# Mutating an antibody against an XRE family transcriptional regulator

This site on an XRE family transcriptional regulator from Bacillota poses a mixed chemical problem. Its helices and loops set greasy side chains beside positive charges and polar backbone groups. A binder must cover the first without stranding the others away from water. Structures and binding effects here are computed, not measured, and may be mistaken.

Target: MRNNLRNVRIEKGFKDVEELAGLLGISASYYYKIEQGKRTPSINLAKNIADELDHTVDELFFNNKLDVSSRCQGQSITKEVI

Starting antibody Fv: VH: QVQLVQSGAEVKKPGSSVKVSCKSSGGSIRSVRTSWVRQAPGQGLDWMGGIQPLFGAIAYAQKFQGRVTISADIFSNTAYMELNSLTSEDTAVYFCARESDGDEPSALAVWGQGTTVTVSS VL: QSALTQPPAVSGTPGQRVTISCSGSDSNDDLDFVNWYQQFPGTAPKLLIYSDNKRSSVVPDRFSGSKSGTSASLAISGLQSEDEAEYYCAADVGEDEEEVFGGGTQLTVL

Structure prediction before any mutation:
């Protein structure tokens, strides 16, 4: 669950995801899967979501200044500092 | 212009493992999904799994779960696929393919040349 | 068996219009983000159509995609002998990021 994304969507008045999904050009089902963490958007879709919600991609999809070591199958991905 | 160049053909014995590389030039792999697709002789396309490093997203097709490992080295801009416990049924051409930068949705716009893996005793 | 069903073969004559279907097998859910790929023998697949109906770069406008509910279609008008190839649909119909290809359709130009 991407809680920041969900909370901002509700705060911006999109209680029904169909309106937001329509603005994004995707199905409500696909949007819900993104919000649930079951789908990963492309960077352009992530930017479009952020623009519609008047937030940054970082605010919606990434927790702030987290010191997190992430590994993609034998590789280290350095944490991001905000 | 994004290009994907894969490592060369391999001949393997049953029970061994293979690791295929996929180097991207002309665009970073960090923010796009890179997928691995195989094709056995005379057969269709078979999606094996994919990785999107920015989000830390890795997915595997259920039939390969437990045998396949997909990874990426962002600094060398190279994706990898390793398949373990090989049998003759794993003889195939293995492709890497990726999204173009910024396109929606996850269409495989760029393909590597393919890597032939032959498993024989 | 794939969750996306394609006819194994279709044929046509030069100048005709042919269609290749792609159907979800087990769901009332609409297909999302249908892509179409063309593959010639001995080569890698090439993206033709993405996002249901958008042509990839340098793809002629005689190739078109459409989607209706749980099914999708690739149409090729003005059929040419160089269109003889294998065609695959793909869609996001799996769980948890899983991509699915259809079984493929061999197009023969008679």
């Amino acid at each position: 669950m991407r809680n920041n994304l969900r909370n901002v969507r509700i705060e911006k008045g999109f209680k029904d995801v169909e309106e937001l999904a329509g603005l994004l050009g995707i199905s409500a089902s696909y949007y819900y899967k993104i919000e649930q963490g079951k789908r990963t958007p492309s960077i352009n879709l992530a930017k479009n979501i952020a623009d519609e919600l008047d937030h940054t991609v970082d605010e919606l999809f990434f927790n702030n200044k987290l010191d997190v070591s992430s590994r993609c199958q034998g590789q280290s991905i350095t944490k991001e500092v905000i | 212009q994004v290009q994907l160049v894969q490592s060369g053909a391999e001949v393997k014995k049953p029970g061994s493992s293979v690791k295929v590389s996929c180097k991207s030039s002309g665009g970073s792999i960090r923010s796009v999904r890179t997928s691995w697709v195989r094709q056995a002789p005379g057969q269709g396309l078979d999606w094996m799994g994919g990785i999107q490093p920015l989000f830390g997203a890795i997915a595997y097709a259920q039939k390969f779960q437990g045998r396949v490992t997909i990874s990426a080295d962002i600094f060398s801009n190279t994706a990898y696929m390793e398949l373990n416990s090989l049998t003759s049924e794993d003889t195939a051409v293995y492709f890497c393919a990726r999204e173009s930068d910024g396109d929606e949705p996850s269409a495989l716009a760029v393909w590597g040349q393919g890597t032939t893996v032959t498993v024989s005793s | 068996q794939s969750a996306l069903t394609q006819p194994p073969a279709v044929s046509g004559t030069p100048g005709q219009r042919v269609t290749i279907s792609c159907s979800g097998s087990d769901s009332n859910d609409d297909l999302d983000f249908v892509n179409w790929y063309q593959q010639f023998p001995g080569t890698a697949p090439k993206l033709l159509i993405y996002s249901d109906n958008k042509r990839s770069s340098v793809v002629p406008d005689r190739f078109s995609g459409s989607k209706s509910g749980t099914s999708a279609s690739l149409a090729i008008s003005g059929l040419q002998s160089e269109d003889e190839a294998e065609y695959y649909c793909a869609a996001d119909v799996g769980e948890d990021e899983e991509e699915v290809f259809g079984g493929g359709t061999q197009l023969t130009v008679l």

Numbering runs sequentially along each chain. Each candidate is made from and compared with the reference, the best design so far.

## Heavy-chain Ile58→Leu/Glu99→Gly

What consequence does Ile58→Leu/Glu99→Gly have for binding?

Prediction: Essentially none. Position 58, in CDR-H2, makes no steady contact either way, and CDR-H3 Glu99 only grazes the target's Ser42, so there is probably little to lose. The pose shifts, and heavy-chain Arg33 loses its hydrogen bond to the target's Thr40 backbone.

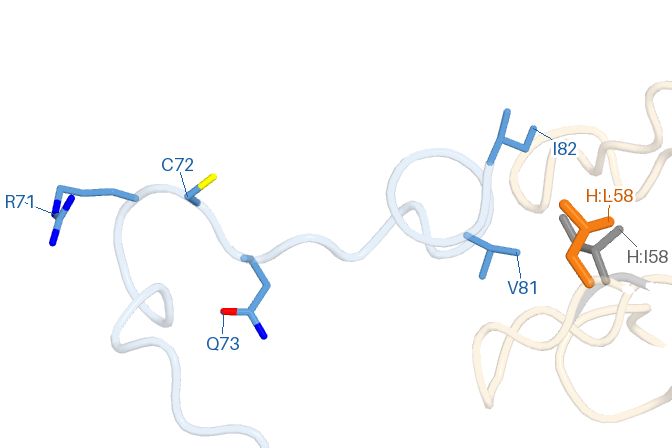
Heavy-chain Ile58→Leu near target Arg71, Cys72 and Val81, with the old side chain gray, the new one orange and the target blue. In every panel, a dashed line is a polar contact in that particular model; the text follows the consensus of the predictions, so the two can differ.

## Light-chain Asp96→Gly

Would Asp96→Gly be worth keeping?

Prediction: Not especially; binding barely changes. This CDR-L3 aspartate only brushes the target's Lys38 and Arg39, so its charge probably contributes little. In a shifted pose, glycine hydrogen-bonds to that arginine through its backbone.

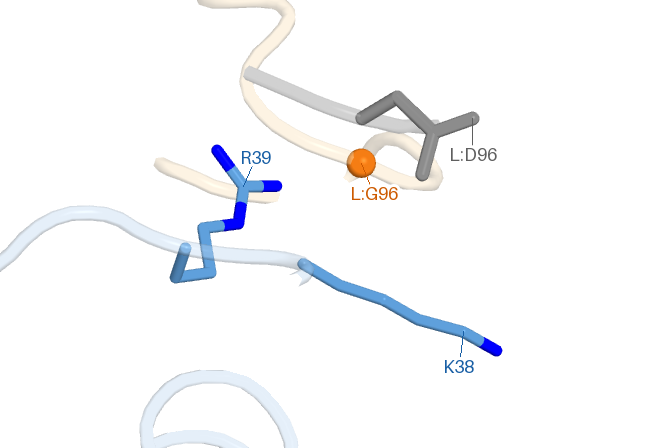
Light-chain Asp96→Gly with target Lys38 and Arg39.

## Heavy-chain Ile51→Leu

What is the net effect of Ile51→Leu?

Prediction: No net effect on binding. Neither isomer holds a contact from this CDR-H2 position. The pose moves and sheds hydrogen bonds to the target's Thr40 and Ser27, at no evident cost.

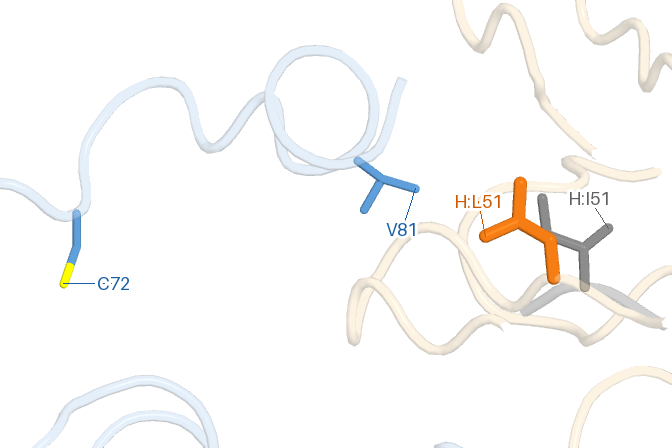
Heavy-chain Ile51→Leu near target Cys72 and Val81.

## Heavy-chain Phe55→Pro/Ala57→Gly

How does Phe55→Pro/Ala57→Gly affect binding?

Prediction: Binding becomes weaker. In the reference, CDR-H2 Phe55 lies against the target's Thr40, Pro41, Phe61 and Phe62, while Ala57 rests on the same threonine. The candidate cannot be placed reliably. Losing the aromatic ring is a plausible cause, though proline and glycine could also reshape the loop.

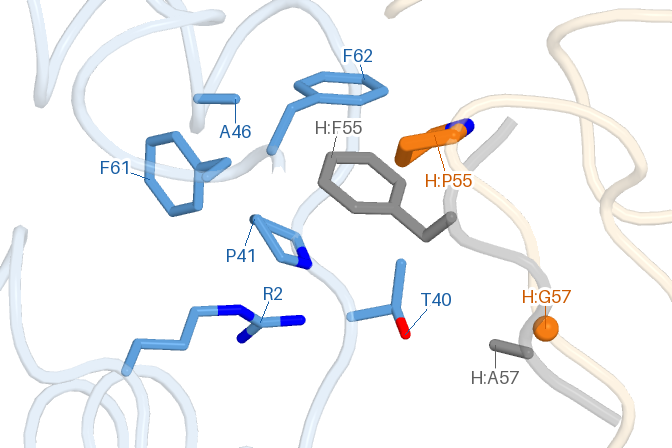
Heavy-chain Phe55→Pro/Ala57→Gly with target Thr40, Pro41, Phe61 and Phe62.

## Heavy-chain Ser31→Lys

If Ser31→Lys were adopted, would it help?

Prediction: Not really; binding stays about the same. CDR-H1 Ser31 skims the target's Ile43. Lysine also reaches the target's Ile82, but only lightly, and neither isoleucine offers a partner for its charge.

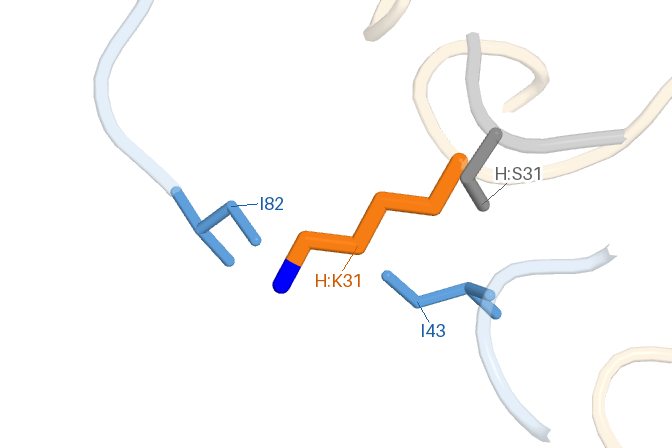
Heavy-chain Ser31→Lys with target Ile43 and Ile82.

## Heavy-chain Gln52→Ile

What is the net result of Gln52→Ile?

Prediction: Neither gain nor loss in binding. CDR-H2 Gln52 grazes the target's Pro41, whereas isoleucine packs against the target's Thr40. As the pose shifts, heavy-chain Phe55 leaves that proline, so the packing changes may cancel.

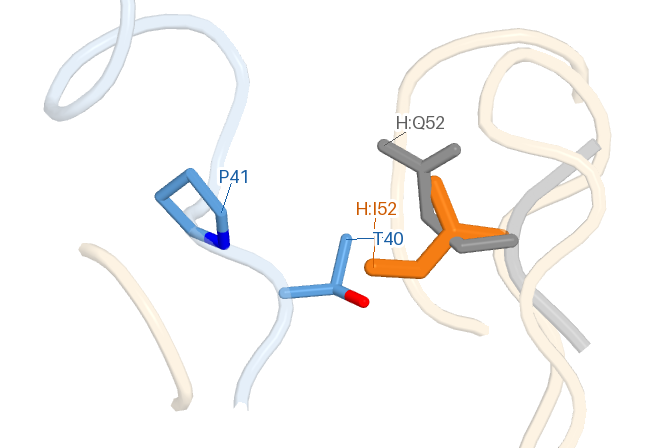
Heavy-chain Gln52→Ile with target Thr40 and Pro41.

## Heavy-chain Leu54→Asp/Phe55→His

What consequence does Leu54→Asp/Phe55→His have?

Prediction: Binding becomes much weaker. Both original CDR-H2 residues cover the target's Phe62, and without them no trustworthy pose emerges. A carboxylate and a polar imidazole probably suit this greasy patch poorly, since burial strips away their water. Their separate effects are unknown.

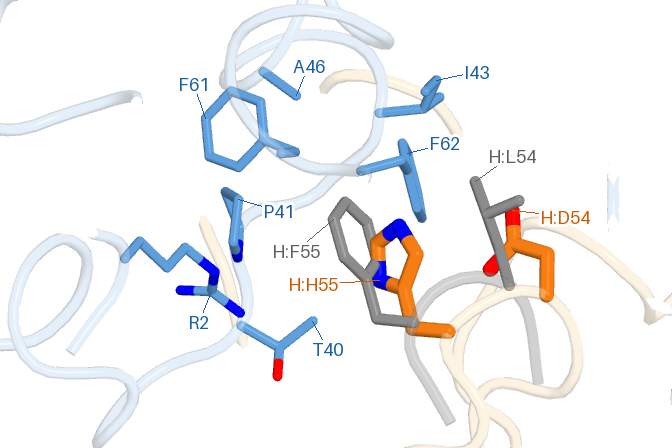
Heavy-chain Leu54→Asp/Phe55→His laid onto the earlier pose, with target Ile43, Phe61 and Phe62.

## Heavy-chain Asp103→Asn/light-chain Glu97→Asp

Would Asp103→Asn/Glu97→Asp be worth keeping?

Prediction: Yes, binding improves. CDR-H3 Asp103 hardly reaches the target's Ser42 and Asn44. Asparagine, whose amide can donate hydrogen bonds, bonds to the target's Leu24 backbone and Asn48 and packs against its Leu45.

In CDR-L3, the shorter Asp97 keeps glutamate's packing on the target's Arg39 and Thr40 and its hydrogen bonds to that threonine, adding a backbone-to-backbone bond with the target's Lys38. The pose also shifts, taking heavy-chain Leu54 off the target's Phe62. Either mutation could supply the gain, and both enter the reference.

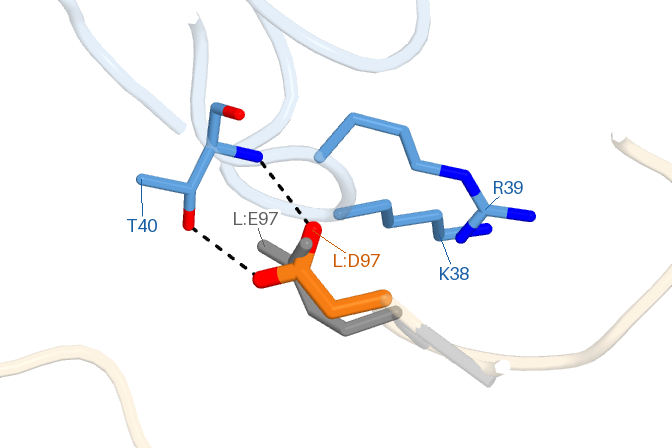
Light-chain Glu97→Asp with target Lys38, Arg39 and Thr40.

## Heavy-chain Ala57→Ser

What is the net effect of Ala57→Ser?

Prediction: No net change in binding. Serine preserves this CDR-H2 position's packing against the target's Thr40 and adds a hydrogen bond to it. That bond may merely replace one with water.

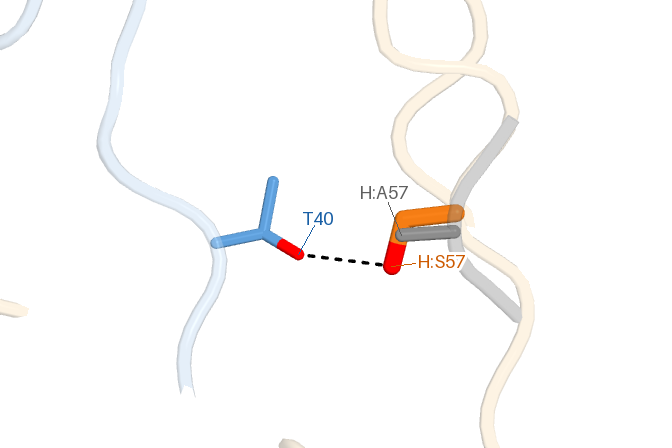
Heavy-chain Ala57→Ser with target Thr40.

## Light-chain Gly94→Ser/Asp96→Glu

What does Gly94→Ser/Asp96→Glu do to binding?

Prediction: It leaves binding about the same. Ser94 retains glycine's backbone hydrogen bond to the target's Arg39, and Glu96 gains one in a shifted pose. Both work through the CDR-L3 main chain, which may explain why the side chains matter little.

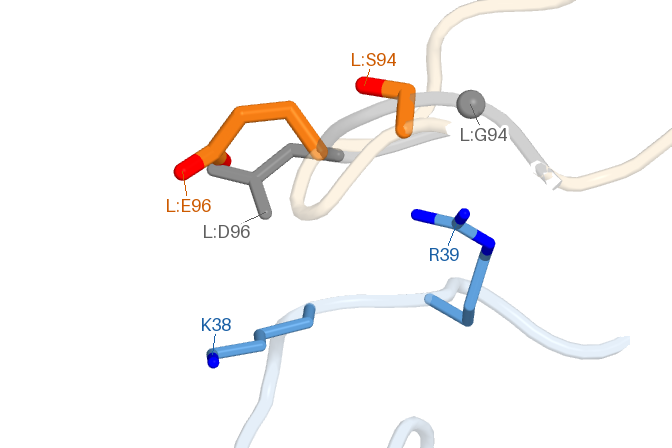
Light-chain Gly94→Ser/Asp96→Glu with target Lys38 and Arg39.

## Light-chain Gly94→Asn

Is Gly94→Asn worth adopting?

Prediction: Not especially; binding hardly moves. Asparagine loses the backbone bond to the target's Arg39, and heavy-chain Arg33 comes close to that like charge. A new salt bridge between light-chain Glu95 and the target's Lys38 may compensate.

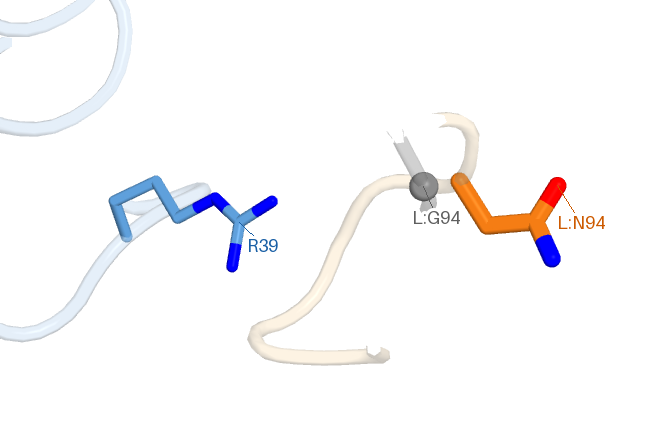
Light-chain Gly94→Asn with target Arg39.

## Heavy-chain Phe55→Tyr/Asn103→Met

What is the net effect of Phe55→Tyr/Asn103→Met?

Prediction: No net effect on binding. Tyrosine keeps a ring on the hydrophobic patch, trading the target's Phe61 for its Ile43 and hydrogen-bonding to its Pro41 backbone. Methionine gives up asparagine's bonds and packing, only brushing the target's Asn44. The pose shifts, and gains and losses may balance.

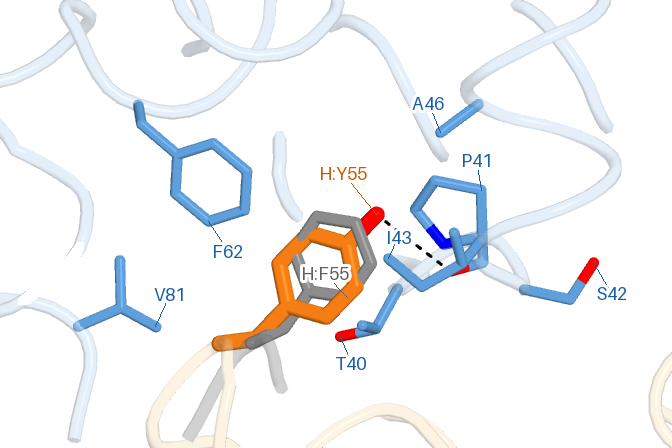
Heavy-chain Phe55→Tyr with target Thr40, Pro41, Ile43 and Phe62.

## Heavy-chain Leu54→Phe

What consequence does Leu54→Phe have?

Prediction: Binding becomes stronger. In the current reference, CDR-H2 Leu54 rests on the target's Ile43. Phenylalanine keeps that contact and extends to the target's Val57 and Phe62. The broader ring probably buries more nonpolar surface, and as the only mutation it takes the credit. This candidate becomes the reference.

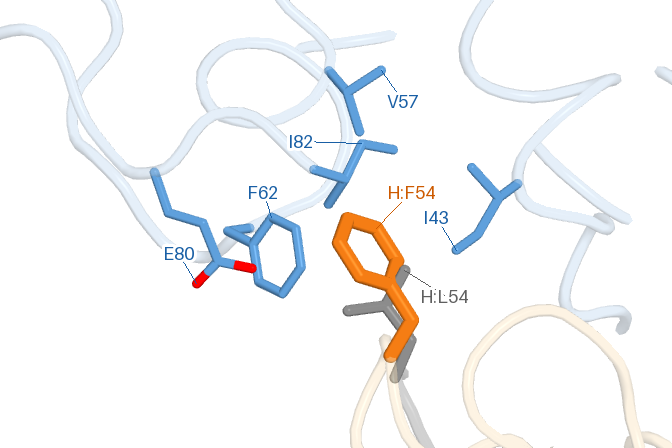
Heavy-chain Leu54→Phe with target Ile43, Val57 and Phe62.

## Heavy-chain Glu104→Ile/light-chain Phe33→Tyr

Would Glu104→Ile/Phe33→Tyr be worth keeping?

Prediction: Yes, binding improves. CDR-L1 Tyr33 preserves phenylalanine's packing against the target's Ser27 and Tyr30, and adds a hydrogen bond to that serine's backbone, as a hydroxyl allows. CDR-H3 position 104 has no steady contact before or after, though removing its charge could act indirectly.

Elsewhere, heavy-chain Gln52 gains a bond to the target's Pro41 backbone, while heavy-chain Asn103 loses its bond to the target's Leu24. The mutations cannot be credited separately, and both join the reference.

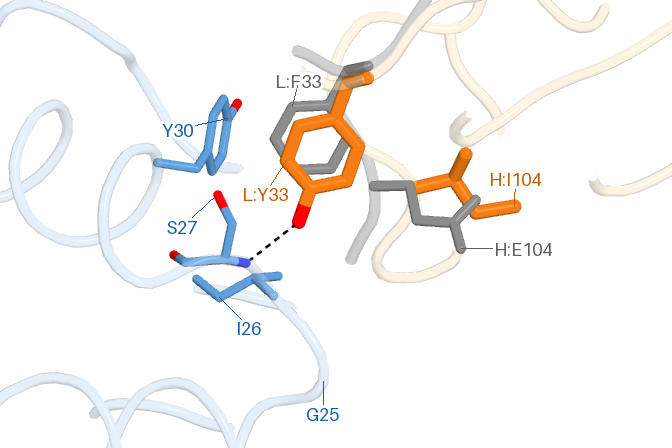
Heavy-chain Glu104→Ile/light-chain Phe33→Tyr with target Ile26, Ser27 and Tyr30.

## Heavy-chain Gly102→Thr/light-chain Asp96→Ser

What is the net result of Gly102→Thr/Asp96→Ser?

Prediction: No real change in binding. CDR-H3 Gly102 grazes the target's Ser42, and threonine holds no contact. Ser96, like aspartate, merely skims the target's Lys38 and Arg39. Both positions appear peripheral.

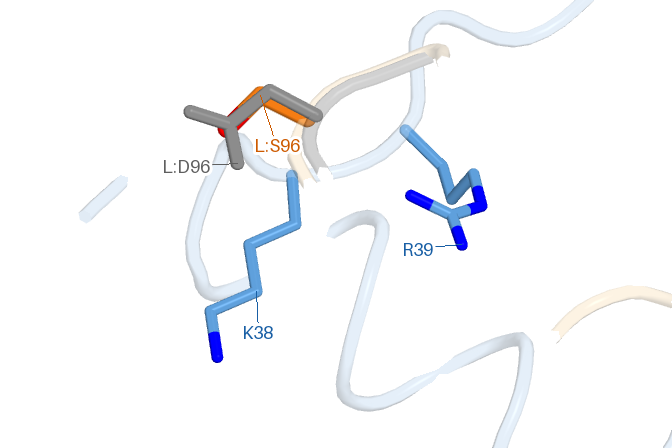
Light-chain Asp96→Ser with target Lys38 and Arg39.

## Light-chain Asp92→Leu/Glu95→Asp

How does Asp92→Leu/Glu95→Asp affect binding?

Prediction: Binding becomes weaker. CDR-L3 Asp92 forms salt bridges with the target's Lys33 and Arg39 and packs against its Tyr30. Leucine only leans on the arginine. Position 95 trades a backbone bond to that arginine for a salt bridge with the target's Lys38, and light-chain Asp32 leaves the target's Ser27 and pairs with its Lys33. Removing an acid from between positive charges is the likelier cause, although it is not tested alone.

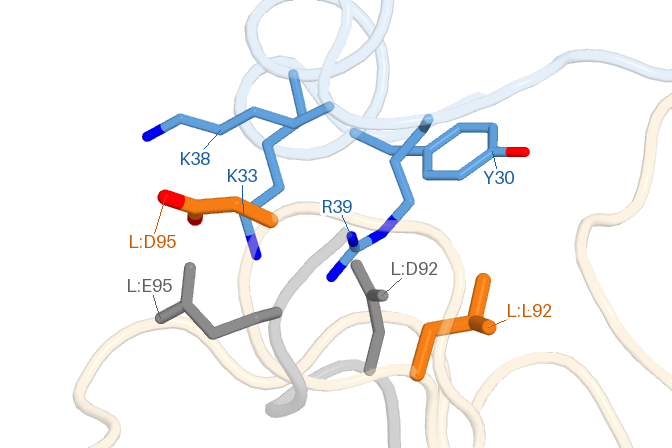
Light-chain Asp92→Leu/Glu95→Asp with target Tyr30, Lys33, Lys38 and Arg39.

## Heavy-chain Pro105→Leu

If Pro105→Leu were adopted, would it help?

Prediction: No, binding declines. CDR-H3 Pro105 packs against the target's Tyr30. Leucine does too and also reaches the target's Ile26, while heavy-chain Asn103 slips off the target's Leu45. The contacts do not clearly explain the loss; proline's rigid ring may help hold the loop in shape.

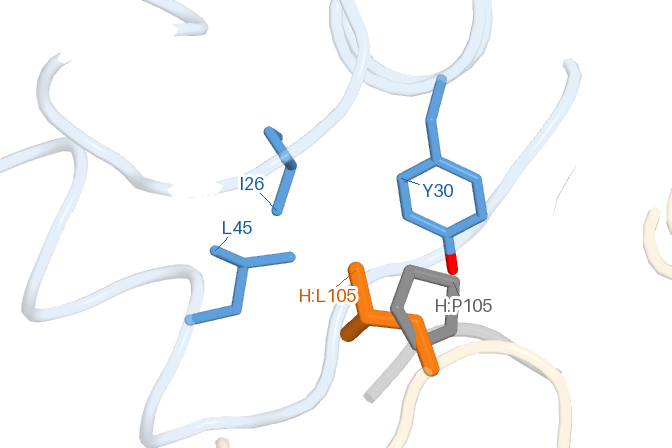
Heavy-chain Pro105→Leu with target Ile26, Tyr30 and Leu45, the old binder laid onto the new pose.

## Heavy-chain Ser31→Tyr/Gln52→Tyr

What is the net effect of Ser31→Tyr/Gln52→Tyr?

Prediction: No net effect on binding. Tyr31 keeps serine's packing on the target's Ile43 but loses its backbone bond there. Position 52 moves from the target's Thr40 and Pro41 to pack on its Ser42 and bond to its Ile43 backbone. Heavy-chain Phe54 leaves the target's Val57, so the added bulk seems only to redistribute contacts.

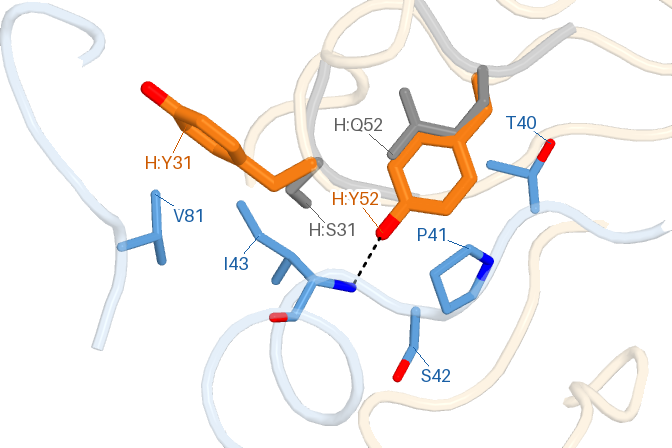
Heavy-chain Ser31→Tyr/Gln52→Tyr with target Thr40, Pro41, Ser42 and Ile43, the old binder laid onto the new pose.

## The resulting design

The best design carries heavy-chain Leu54→Phe/Asp103→Asn/Glu104→Ile and light-chain Phe33→Tyr/Glu97→Asp. It is predicted to bind far better than the start, with a confidently modelled interface.

Final sequence: VH: QVQLVQSGAEVKKPGSSVKVSCKSSGGSIRSVRTSWVRQAPGQGLDWMGGIQPFFGAIAYAQKFQGRVTISADIFSNTAYMELNSLTSEDTAVYFCARESDGNIPSALAVWGQGTTVTVSS VL: QSALTQPPAVSGTPGQRVTISCSGSDSNDDLDYVNWYQQFPGTAPKLLIYSDNKRSSVVPDRFSGSKSGTSASLAISGLQSEDEAEYYCAADVGEDDEEVFGGGTQLTVL

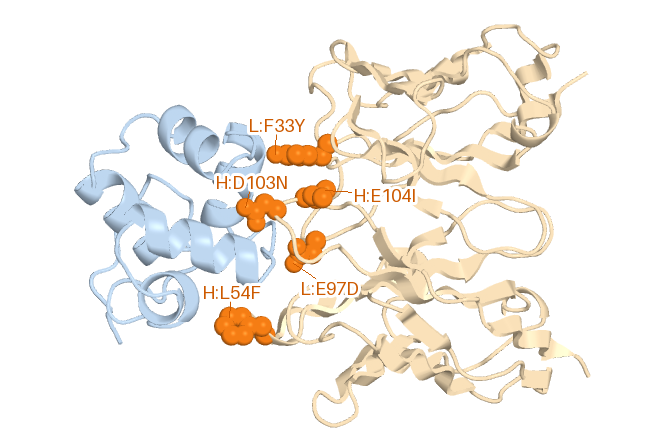
The final complex, target pale blue and binder pale orange, with side chains that differ from the start as orange spheres.

## What this target wants

The predictions favor aromatic residues at heavy-chain 54 and 55, covering the target's Pro41, Ile43, Val57, Phe61 and Phe62. Phenylalanine outperforms leucine at 54, and tyrosine appears tolerated at 55.

Along the target's basic stretch, they favor acids at particular CDR-L3 positions: light-chain Asp92 between the target's Lys33 and Arg39, and light-chain Asp97 hydrogen-bonded to its Thr40. The acid at light-chain 96 appears dispensable.

They also favor heavy-chain Pro105 and light-chain Tyr33 against the target's Tyr30, and heavy-chain Asn103 beside its Leu45. Support for the last two is less direct, since each arrives with another mutation.

The changes to avoid, on these predictions, are polar or loop-altering pairs that remove heavy-chain Phe55, leucine at heavy-chain 105, and probably a nonpolar residue at light-chain 92. An extra hydrogen bond or packing contact alone often brings no predicted gain.